Antibody Fv against the Mrr-like N-terminal domain: what the interface responds to

Target, the Mrr-like N-terminal domain of a bacterial restriction system protein: MDSNQSLEQRVVNLEQRVSSLENLFKGSVPSVSATKQISAKEYLLEKGPKSAVEKTLFLGAYLEKYKGRESFTVDDLRGEFRAAREPSPANINDMINKNIKKGFFMEGGTKDEKKTWLLTATGEKFLDSKNE
Starting Fv, heavy chain (HC) then light chain (LC): VH: DVQLQESGPSLVKPSQTLSLTCSVTGDISGQDYVSWIRKFPGNRLEYMGYVKNEDITHYNPSLKSRISITRDTSKNQYYLDLNSVTTEDTATYYCANLSFDYWGQGTLVTVSA VL: DIVLTQSPATLSVTPGNSVSLSCRASQSVRNRLHWYQQKSHESPRLLIKARNTLASGIPSRFSGSGSGTDFTLSINSVETEDFGMYFCQQYYDRPFTFGGGTKLEIK

Computed backbone of the complex, before any changes:
């Protein structure tokens, strides 16, 4: 039979193959992090939002889709404005509330004593329509 | 901790307006959403809608013409008005925060002639 | 509206055994599904957030799994205080909707 080294190589190969198959069965999105490795800046350039309210919406979507967040905080959004080289709005909470009024965001509960938000189905559908 | 409690009539006649109050106490910082949910006889739960400050409201379309959810910002109270009730509106009514971590104890409202 | 169908409607179990409760959605709700417990004369109690996150104060014998349209609540080694109604609820698309419930009762 095979040596211990051959068996170990076979196990590693099978683990890689199993991991690849698990990703296919779990859907088109790879594990927890992101579907693609695009930056927040590249994402905003591709989507072309015109206002701070829209930029906030798109960065919330970026956090969910590419950073794997189930919900996000004001600090998360501020970090993505910085990463995208965009001026942070003076009041990110106001941008969030405007997106809630439009039906695009909702409260996501509390995480580490901080309020979080998430995109609604309406917000996701709006972003999809912008892509065509 | 946050505490929610429903209050209002337990008996309402058909065609009248059902009016309920949700009082929110405790550590209310950051609590700016209240939802209304009702449970019918037979254990069916229905999400009725919510209100956040000012004009941000969302109502179940099945109730849109009859429902109003409002807030008194000075009292930390939230109000449910359901117009033109019928016996099919008999249910236990609950208020909860939007993340559903905190629920009131519920109040049974019977609609009967 | 997104319809949530829970099965079975009633589940009889001897304490100490493990059970699984099913919730199926009429369309994908991604991971946006909560599980609640409701005992007689009590308000609903949040058990599982976002399909698989244990709510504060909930014993670790409860767990959730699934995504998209098929979700499972599991109770490992059922205890006598676990008997009651269990509901799933989606918060992906408005109006938010609840399943019809599963009654967990002593065998």
């Amino acid at each position: 039979m095979d040596s211990n080294q051959s068996l170990e190589q076979r196990v590693v190969n099978l683990e890689q193959r199993v991991s690849s198959l698990e990703n296919l069965f779990k859907g088109s999105v790879p594990s927890v992090s992101a579907t693609k490795q695009i930056s927040a800046k590249e994402y905003l350039l591709e989507k072309g939002p015109k206002s701070a309210v829209e930029k906030t919406l798109f960065l919330g979507a970026y956090l969910e889709k590419y950073k794997g967040r189930e919900s996000f905080t004001v600090d998360d959004l501020r970090g993505e404005f910085r990463a995208a080289r965009e001026p942070s709005p003076a009041n990110i909470n106001d941008m969030i509330n405007k997106n809630i009024k439009k039906g695009f965001f909702m409260e996501g509960g509390t995480k580490d004593e901080k309020k979080t938000w998430l995109l609604t189905a309406t917000g996701e559908k709006f972003l999809d329509s912008k892509n065509e | 901790d946050v505490q929610l409690q429903e209050s209002g009539p337990s008996l309402v006649k058909p065609s009248q307006t059902l009016s309920l109050t949700c009082s929110v106490t405790g550590d209310i910082s950051g609590q700016d959403y209240v939802s209304w949910i009702r449970k019918f006889p037979g254990n069916r739960l229905e999400y009725m809608g919510y209100v956040k400050n000012e004009d941000i409201t969302h109502y179940n379309p099945s109730l849109k013409s009859r429902i109003s959810i409002t807030r008194d910002t000075s009292k930390n109270q939230y109000y449910l008005d359901l117009n033109s009730v019928t016996t099919e509106d008999t249910a236990t009514y609950y208020c909860a925060n939007l993340s559903f971590d905190y629920w009131g104890q519920g109040t049974l409202v019977t609609v009967s002639a | 509206d997104i319809v949530l169908t829970q099965s079975p409607a009633t589940l009889s179990v001897t304490p100490g055994n493990s059970v699984s409760l099913s919730c199926r959605a009429s369309q994908s709700v991604r991971n946006r599904l909560h599980w609640y417990q409701q005992k007689s004369h009590e308000s609903p109690r949040l058990l599982i957030k976002a399909r698989n996150t244990l709510a504060s104060g909930i014993p670790s014998r409860f767990s959730g799994s699934g995504s998209g349209t098929d979700f499972t609540l599991s109770i490992n080694s059922v205890e006598t205080e676990d008997f009651g109604m269990y509901f799933c609820q989606q918060y992906y698309d408005r109006p938010f909707t609840f399943g019809g419930g599963t009654k967990l009762e002593i065998k």

Every structure and every effect on binding described here is computed, a model's reasonable guess rather than a measurement. Residues are numbered sequentially along each chain, not by an antibody scheme. Each variant is compared with the incumbent, the best-ranked design so far.

The site on the target combines helix, strand and loop. Helical residues include Glu64, Asn93, Asn97, Ile100 and Lys101, with Ala121, Glu124 and Lys125 in another stretch. Strand residues include Met106, Glu107, Lys115, Trp117 and Leu118. The surface is therefore mixed: greasy patches sit beside several acids and a few lysines.

In the starting model, HC covers the side around Glu107, Asn97 and Lys101. HC Asp32 pairs with target Lys115 but also lies near the like-charged Glu107. LC covers the side around Glu64, Glu124 and Ala121, using Arg30 and Arg32 from CDR-L1 and Tyr92 and Asp93 from CDR-L3. LC Tyr91 and Phe96 rest against target Met106.

The first variant carries LC arginine 32 to asparagine, in CDR-L1. It is predicted to impair binding severely, and the incumbent stays. Arg32 forms salt bridges with target Glu64 and Glu124, lies against Leu118, and hydrogen-bonds to the backbone of Leu119. With asparagine the model finds no dependable placement. A likely reason is that asparagine is shorter and has no positive charge to offer the two acids.

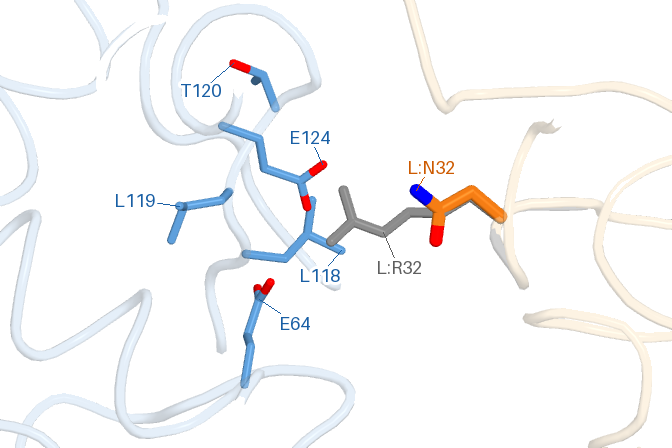
LC arginine 32 to asparagine, with the variant laid onto the earlier design's pose: old side chain gray, new one orange, and target Glu64, Leu118, Leu119, Thr120 and Glu124 blue. The close-ups each come from a single predicted structure, whose polar contacts are dashed; the text counts only contacts that most of the models share.

Next comes LC phenylalanine 96 to leucine, in CDR-L3. The mutation is predicted to be roughly neutral, so the incumbent is kept. Phe96 sits against target Met106, while Leu96 only grazes it. Leucine is smaller and lacks the aromatic ring, which probably accounts for the thinner contact, yet the ranking hardly registers the loss.

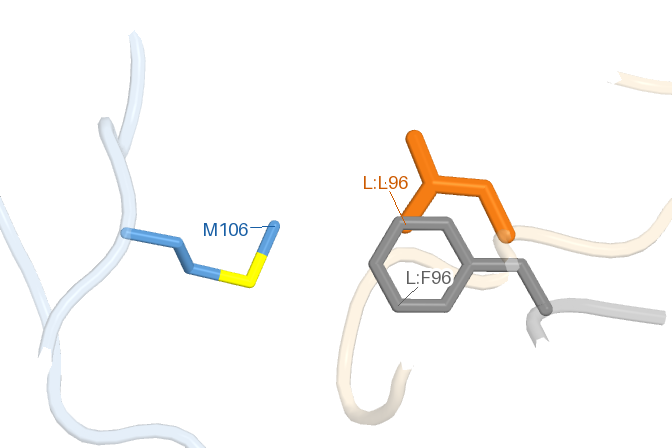
LC phenylalanine 96 to leucine beside target Met106.

Another variant changes two neighbors in CDR-L3: LC tyrosine 91 to glycine and LC tyrosine 92 to proline. It ranks far worse and is set aside. Tyr91 rests on target Met106. Tyr92 pairs backbone to backbone with Ala121, covers Ala121 and Glu124, and hydrogen-bonds to Glu124. The model cannot place either replacement with confidence. Both tyrosine rings and hydroxyls are gone, and proline also lacks the backbone NH of other residues, but the pair doesn't show which mutation does more harm.

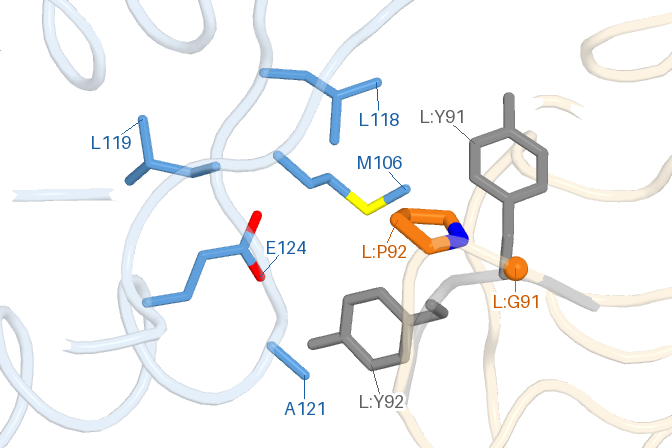
LC tyrosine 91 to glycine and tyrosine 92 to proline, with the variant laid onto the earlier design's pose; target Met106, Leu118, Leu119, Ala121 and Glu124 are drawn.

On the other chain, a variant combines HC tyrosine 33 to phenylalanine in CDR-H1 with HC lysine 52 to tyrosine in CDR-H2. It is predicted to bind better and becomes the incumbent. Phe33 keeps the contact with target Glu107 and adds Trp117. Tyr52 keeps the hydrogen bond to Asn97 that Lys52 made, and now also covers Asn97, Ile100 and Trp117. Two aromatic side chains probably suit this partly greasy patch, though the gain belongs to the pair.

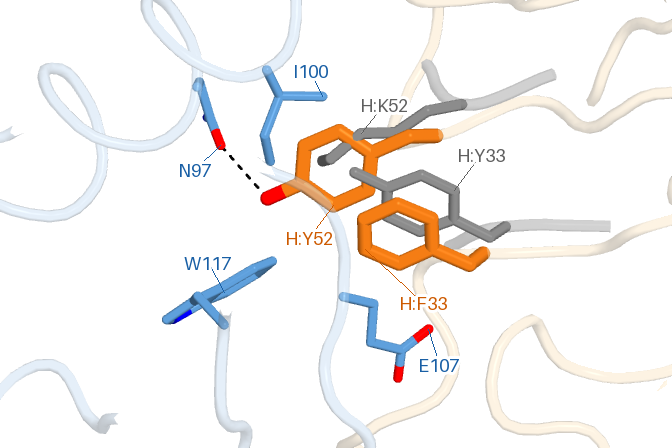
HC tyrosine 33 to phenylalanine and lysine 52 to tyrosine, with target Asn97, Ile100, Glu107 and Trp117.

The following variant returns to CDR-L3 with LC tyrosine 91 to phenylalanine and LC tyrosine 92 to phenylalanine. It is much inferior by the score, and the incumbent stands. Both rings remain and only the hydroxyls are lost, yet the model no longer settles on a placement for either residue. Phenylalanine's side chain cannot replace the hydrogen bond from Tyr92 to target Glu124, a plausible part of the damage. The pair leaves the two positions unresolved.

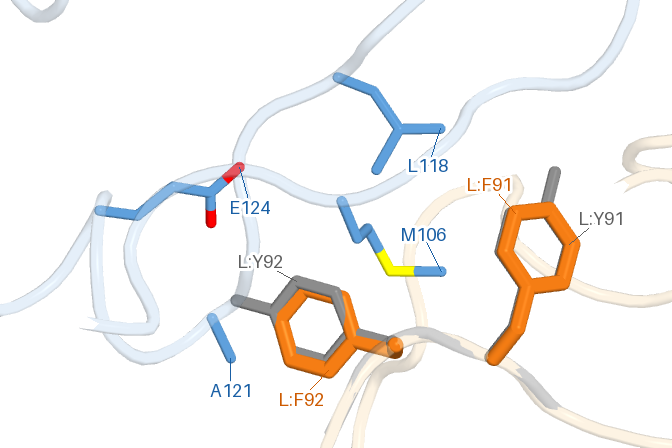
LC tyrosine 91 and tyrosine 92, both to phenylalanine, with the variant laid onto the earlier design's pose; target Met106, Leu118, Ala121 and Glu124 are drawn.

A variant spanning both chains has HC isoleucine 56 to methionine, in CDR-H2, and LC arginine 32 to leucine. The combination is predicted to be very harmful and is not carried forward. Ile56 lies against target Asn97, Ile100 and Lys101; Arg32 pairs with Glu64, covers Leu118 and bonds to the backbone of Leu119. Neither new side chain is placed reliably. Leucine could still touch Leu118 but cannot pair with an acid, which may matter more than the milder swap at 56. The variant doesn't separate them.

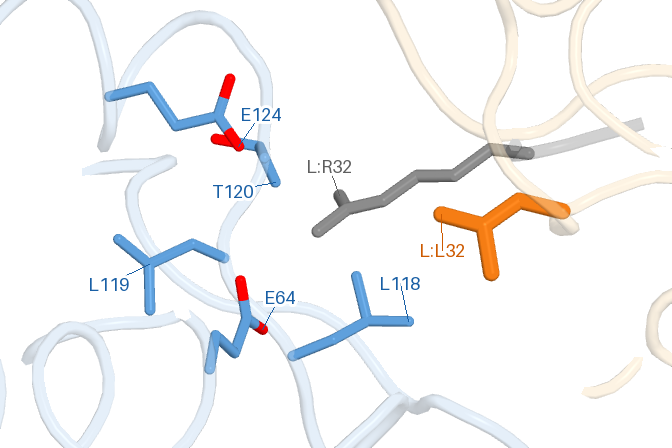
LC arginine 32 to leucine, with target Glu64, Leu118, Leu119, Thr120 and Glu124.

Two more CDR-L3 mutations come together: LC tyrosine 92 to isoleucine and LC arginine 94 to lysine. This variant ranks worse, and the incumbent is unchanged. Ile92 keeps the backbone pairing and side-chain contact with target Ala121, but the hydrogen bond to Glu124 is lost, as expected of a side chain with no polar group. Position 94 has only marginal contact before and after. The whole pose also shifts: LC Tyr91 gains Leu118 and LC Asp93 gains Thr122, while HC loses the Asp32 bridge to Lys115 and the Phe33 contact with Glu107.

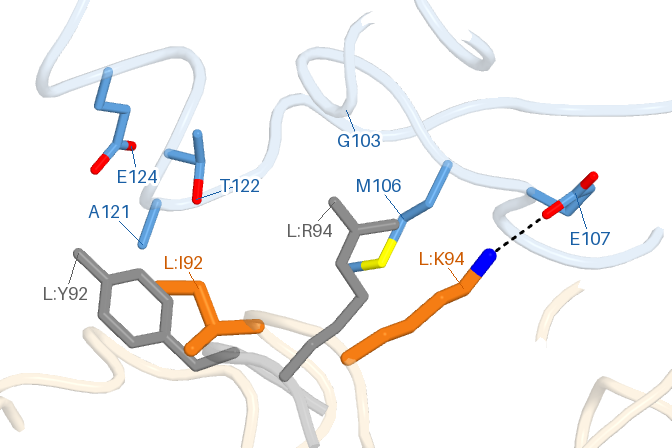
LC tyrosine 92 to isoleucine and arginine 94 to lysine, with target Gly103, Met106, Glu107, Ala121, Thr122 and Glu124.

The next variant pairs HC leucine 98 to tyrosine, in CDR-H3, with LC arginine 32 to phenylalanine. It is predicted to bind far worse, so the incumbent remains. Leu98 sits against target Glu107, and Arg32 holds Glu64, Leu118 and the backbone of Leu119. The model gives no trustworthy position for either replacement. Phenylalanine is large but uncharged, so the salt bridge cannot survive; what tyrosine 98 contributes stays unknown.

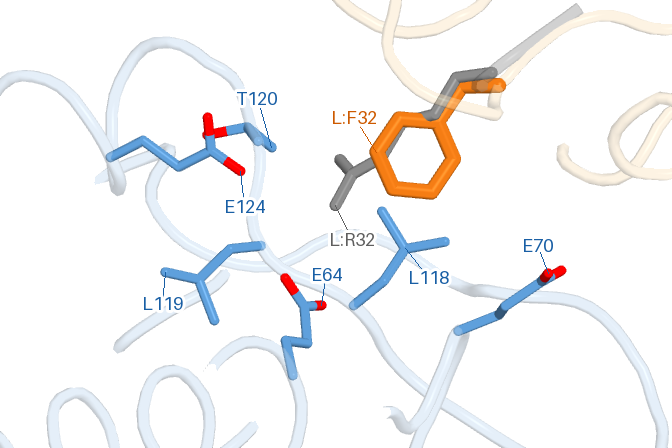
LC arginine 32 to phenylalanine, with target Glu64, Glu70, Leu118, Leu119, Thr120 and Glu124.

Then HC aspartate 32 to serine, in CDR-H1, is combined with HC aspartate 101 to glutamate, in CDR-H3. The variant is superior by the score and takes over as the incumbent. Ser32 exchanges the salt bridge with target Lys115 for a hydrogen bond. Glu101, one carbon longer, reaches Gly109 and the backbone of Thr110, where Asp101 had no lasting contact. HC Ser99 also gains Glu107, LC Ala50 gains Glu70, and LC Tyr91 gains Leu118. Removing a negative charge near Glu107 may help, but the two mutations are not tested apart.

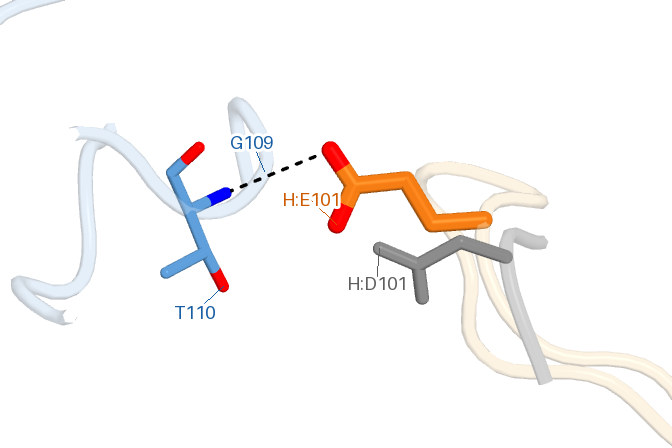
HC aspartate 101 to glutamate, with target Gly109 and Thr110.

HC leucine 98 to serine is tried alone. It is predicted to impair binding, and the incumbent holds. Leu98 touches target Met106 and makes a hydrogen bond to Glu107 through its own backbone. Ser98 still bonds to Glu107 but loses Met106, as a small polar side chain might. Contacts fade elsewhere on HC too: Phe33 with Ile100, Ser99 with Glu107, and Glu101 with Gly109.

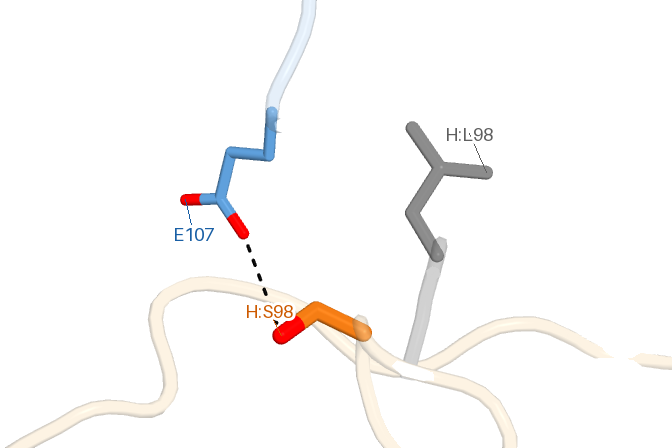
HC leucine 98 to serine, with the old binder laid onto the new pose and target Glu107 drawn.

Another cross-chain variant has HC glycine 30 to aspartate, in CDR-H1, and LC arginine 32 to phenylalanine. It ranks far worse and is dropped. Gly30 hydrogen-bonds to target Lys115 through its backbone, while Arg32 again bridges Glu64 and Glu124. Neither new residue is confidently placed. Loss of the arginine's charge is a reasonable suspect, since an uncharged ring cannot pair with those acids; the share due to aspartate 30 is unclear.

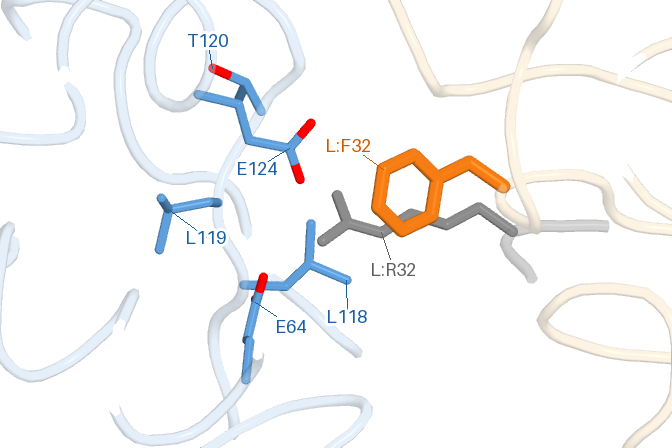
LC arginine 32 to phenylalanine, with target Glu64, Leu118, Leu119, Thr120 and Glu124.

LC arginine 30 to tyrosine, in CDR-L1, is a single mutation. It is predicted to be severely harmful, and the incumbent stays. Arg30 forms salt bridges with target Glu64 and Glu124 and lies against Glu124. Tyr30 has no lasting contact with the target, and HC Ser99 and LC Tyr92 lose their contacts with Glu107 and Glu124. The simplest inference is that tyrosine brings no positive charge to an acidic patch.

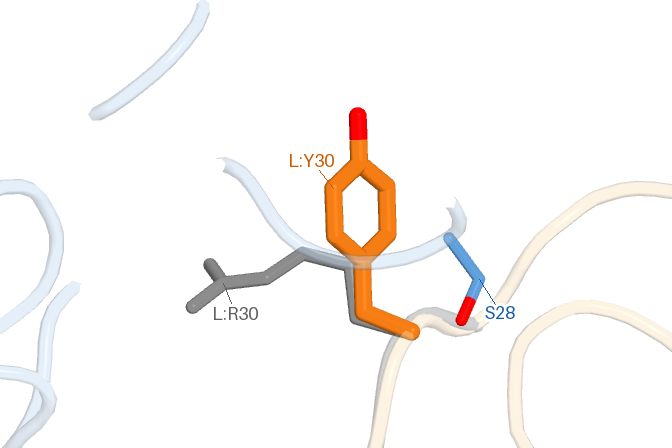
LC arginine 30 to tyrosine, with the old binder laid onto the new pose and target Ser28 drawn.

A further variant joins HC phenylalanine 33 to arginine with LC arginine 30 to histidine. Binding is predicted to be far worse, and nothing is carried forward. Phe33 sits among target Ile100, Met106 and Glu107, and Arg30 pairs with Glu64 and Glu124. Both replacements lack a dependable placement. Arginine 33 could in principle attract Glu107, but it gives up an aromatic ring beside Ile100 and Met106, and histidine is shorter than arginine and often neutral. Either change could be responsible.

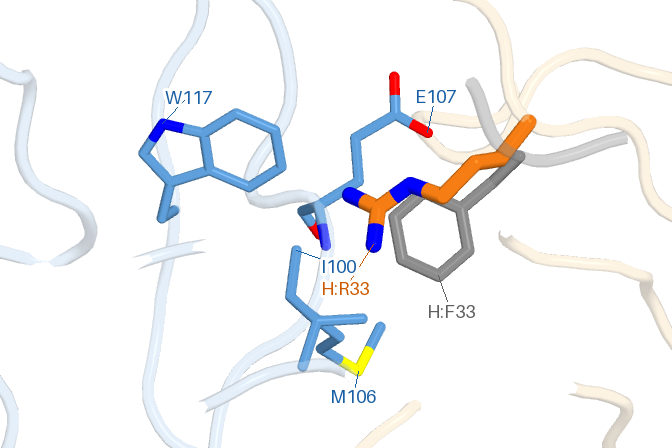
HC phenylalanine 33 to arginine, with the variant laid onto the earlier design's pose; target Ile100, Met106, Glu107 and Trp117 are drawn.

HC leucine 98 to glycine revisits CDR-H3. The mutation is predicted to be helpful, and this variant is the new incumbent. Gly98 keeps the backbone hydrogen bond to target Glu107 but gives up Met106, and HC Glu101 loses Gly109 and Thr110. On contacts alone this should look like a loss, so they don't explain the better rank, or why glycine does well where serine does not.

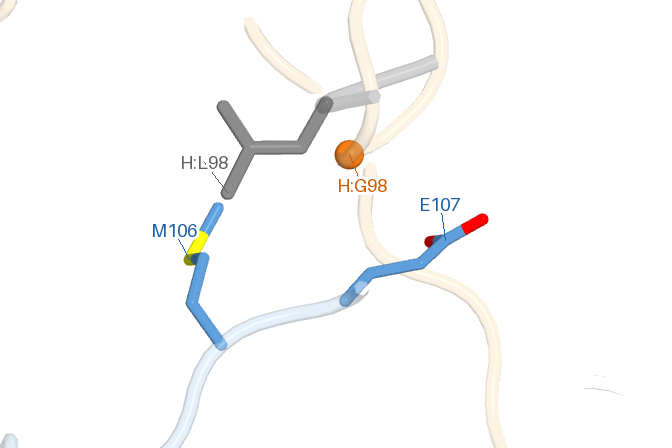
HC leucine 98 to glycine, with target Met106 and Glu107.

LC phenylalanine 96 to leucine is tested again, now in the changed background. This time it ranks worse, and the incumbent is kept. Leu96 still touches target Met106, so the local contact doesn't account for the result. The losses are on HC: Gln31 with Asn93, and Gly98 and Ser99 with Glu107. Why a light-chain mutation should cost these is not evident from the model.

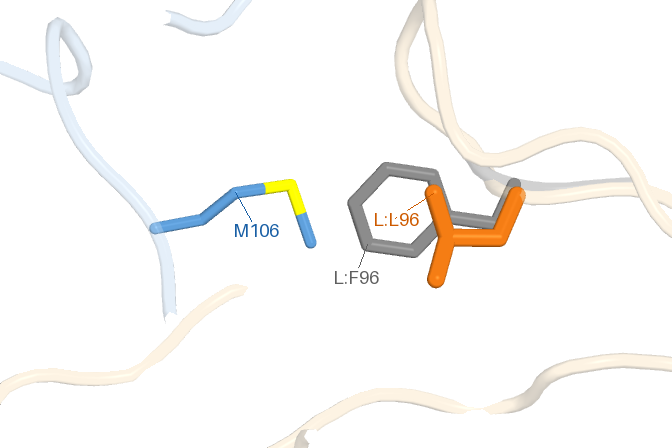
LC phenylalanine 96 to leucine in the later background, with target Met106.

LC tyrosine 92 to phenylalanine is now made alone. It is predicted to bind worse, and the incumbent stands. Phe92 keeps the backbone pairing and the contact with target Ala121 but loses both the hydrogen bond to Glu124 and the contact with it. On HC, Ser32 gains a hydrogen bond to Lys115 while Gln31 loses its own. Since only the hydroxyl is removed, its bond to Glu124 is probably worth something here.

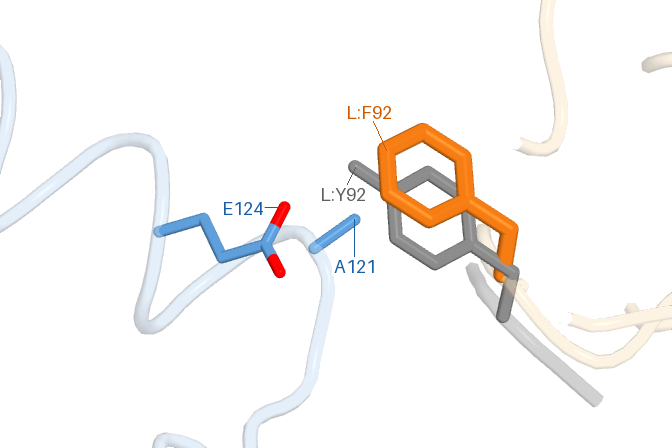
LC tyrosine 92 to phenylalanine, with target Ala121 and Glu124.

The best design overall is therefore the variant with HC glycine 98, which also carries HC serine 32, phenylalanine 33, tyrosine 52 and glutamate 101 and leaves LC as it began. It ranks far better than the start, though its modelled interface is only moderately confident.

Best design, HC then LC: VH: DVQLQESGPSLVKPSQTLSLTCSVTGDISGQSFVSWIRKFPGNRLEYMGYVYNEDITHYNPSLKSRISITRDTSKNQYYLDLNSVTTEDTATYYCANGSFEYWGQGTLVTVSA VL: DIVLTQSPATLSVTPGNSVSLSCRASQSVRNRLHWYQQKSHESPRLLIKARNTLASGIPSRFSGSGSGTDFTLSINSVETEDFGMYFCQQYYDRPFTFGGGTKLEIK

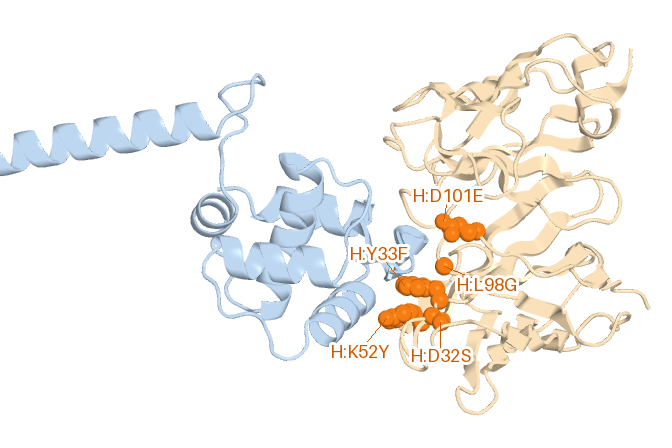
The whole complex, target pale blue and binder pale orange, with the side chains that differ from the start as orange spheres.

What this target wants, as far as the predictions go, is a light chain that brings positive charge to its acids. They favor arginine at LC 30 and 32, facing Glu64 and Glu124. Tyrosine at 30 and asparagine at 32 are each very costly alone, and every other replacement tried there sits in a poorly ranked pair. At LC 92 they favor tyrosine, which joins a ring to a hydrogen bond with Glu124; phenylalanine alone is worse. At LC 96 phenylalanine is the safer choice, since leucine ranges from neutral to worse with the background.

On HC, the predictions favor aromatic side chains at 33 and 52, near Asn97, Ile100 and Met106, and serine 32 with glutamate 101, though each pair was only tested together. At HC 98 they favor glycine over leucine and serine, for reasons the contacts don't reveal. The things to avoid are uncharged residues in place of the two arginines and the loss of the Tyr92 hydroxyl. Contact lists deserve caution as well: the best design has fewer contacts at HC 98 and 101 than the variant it replaced.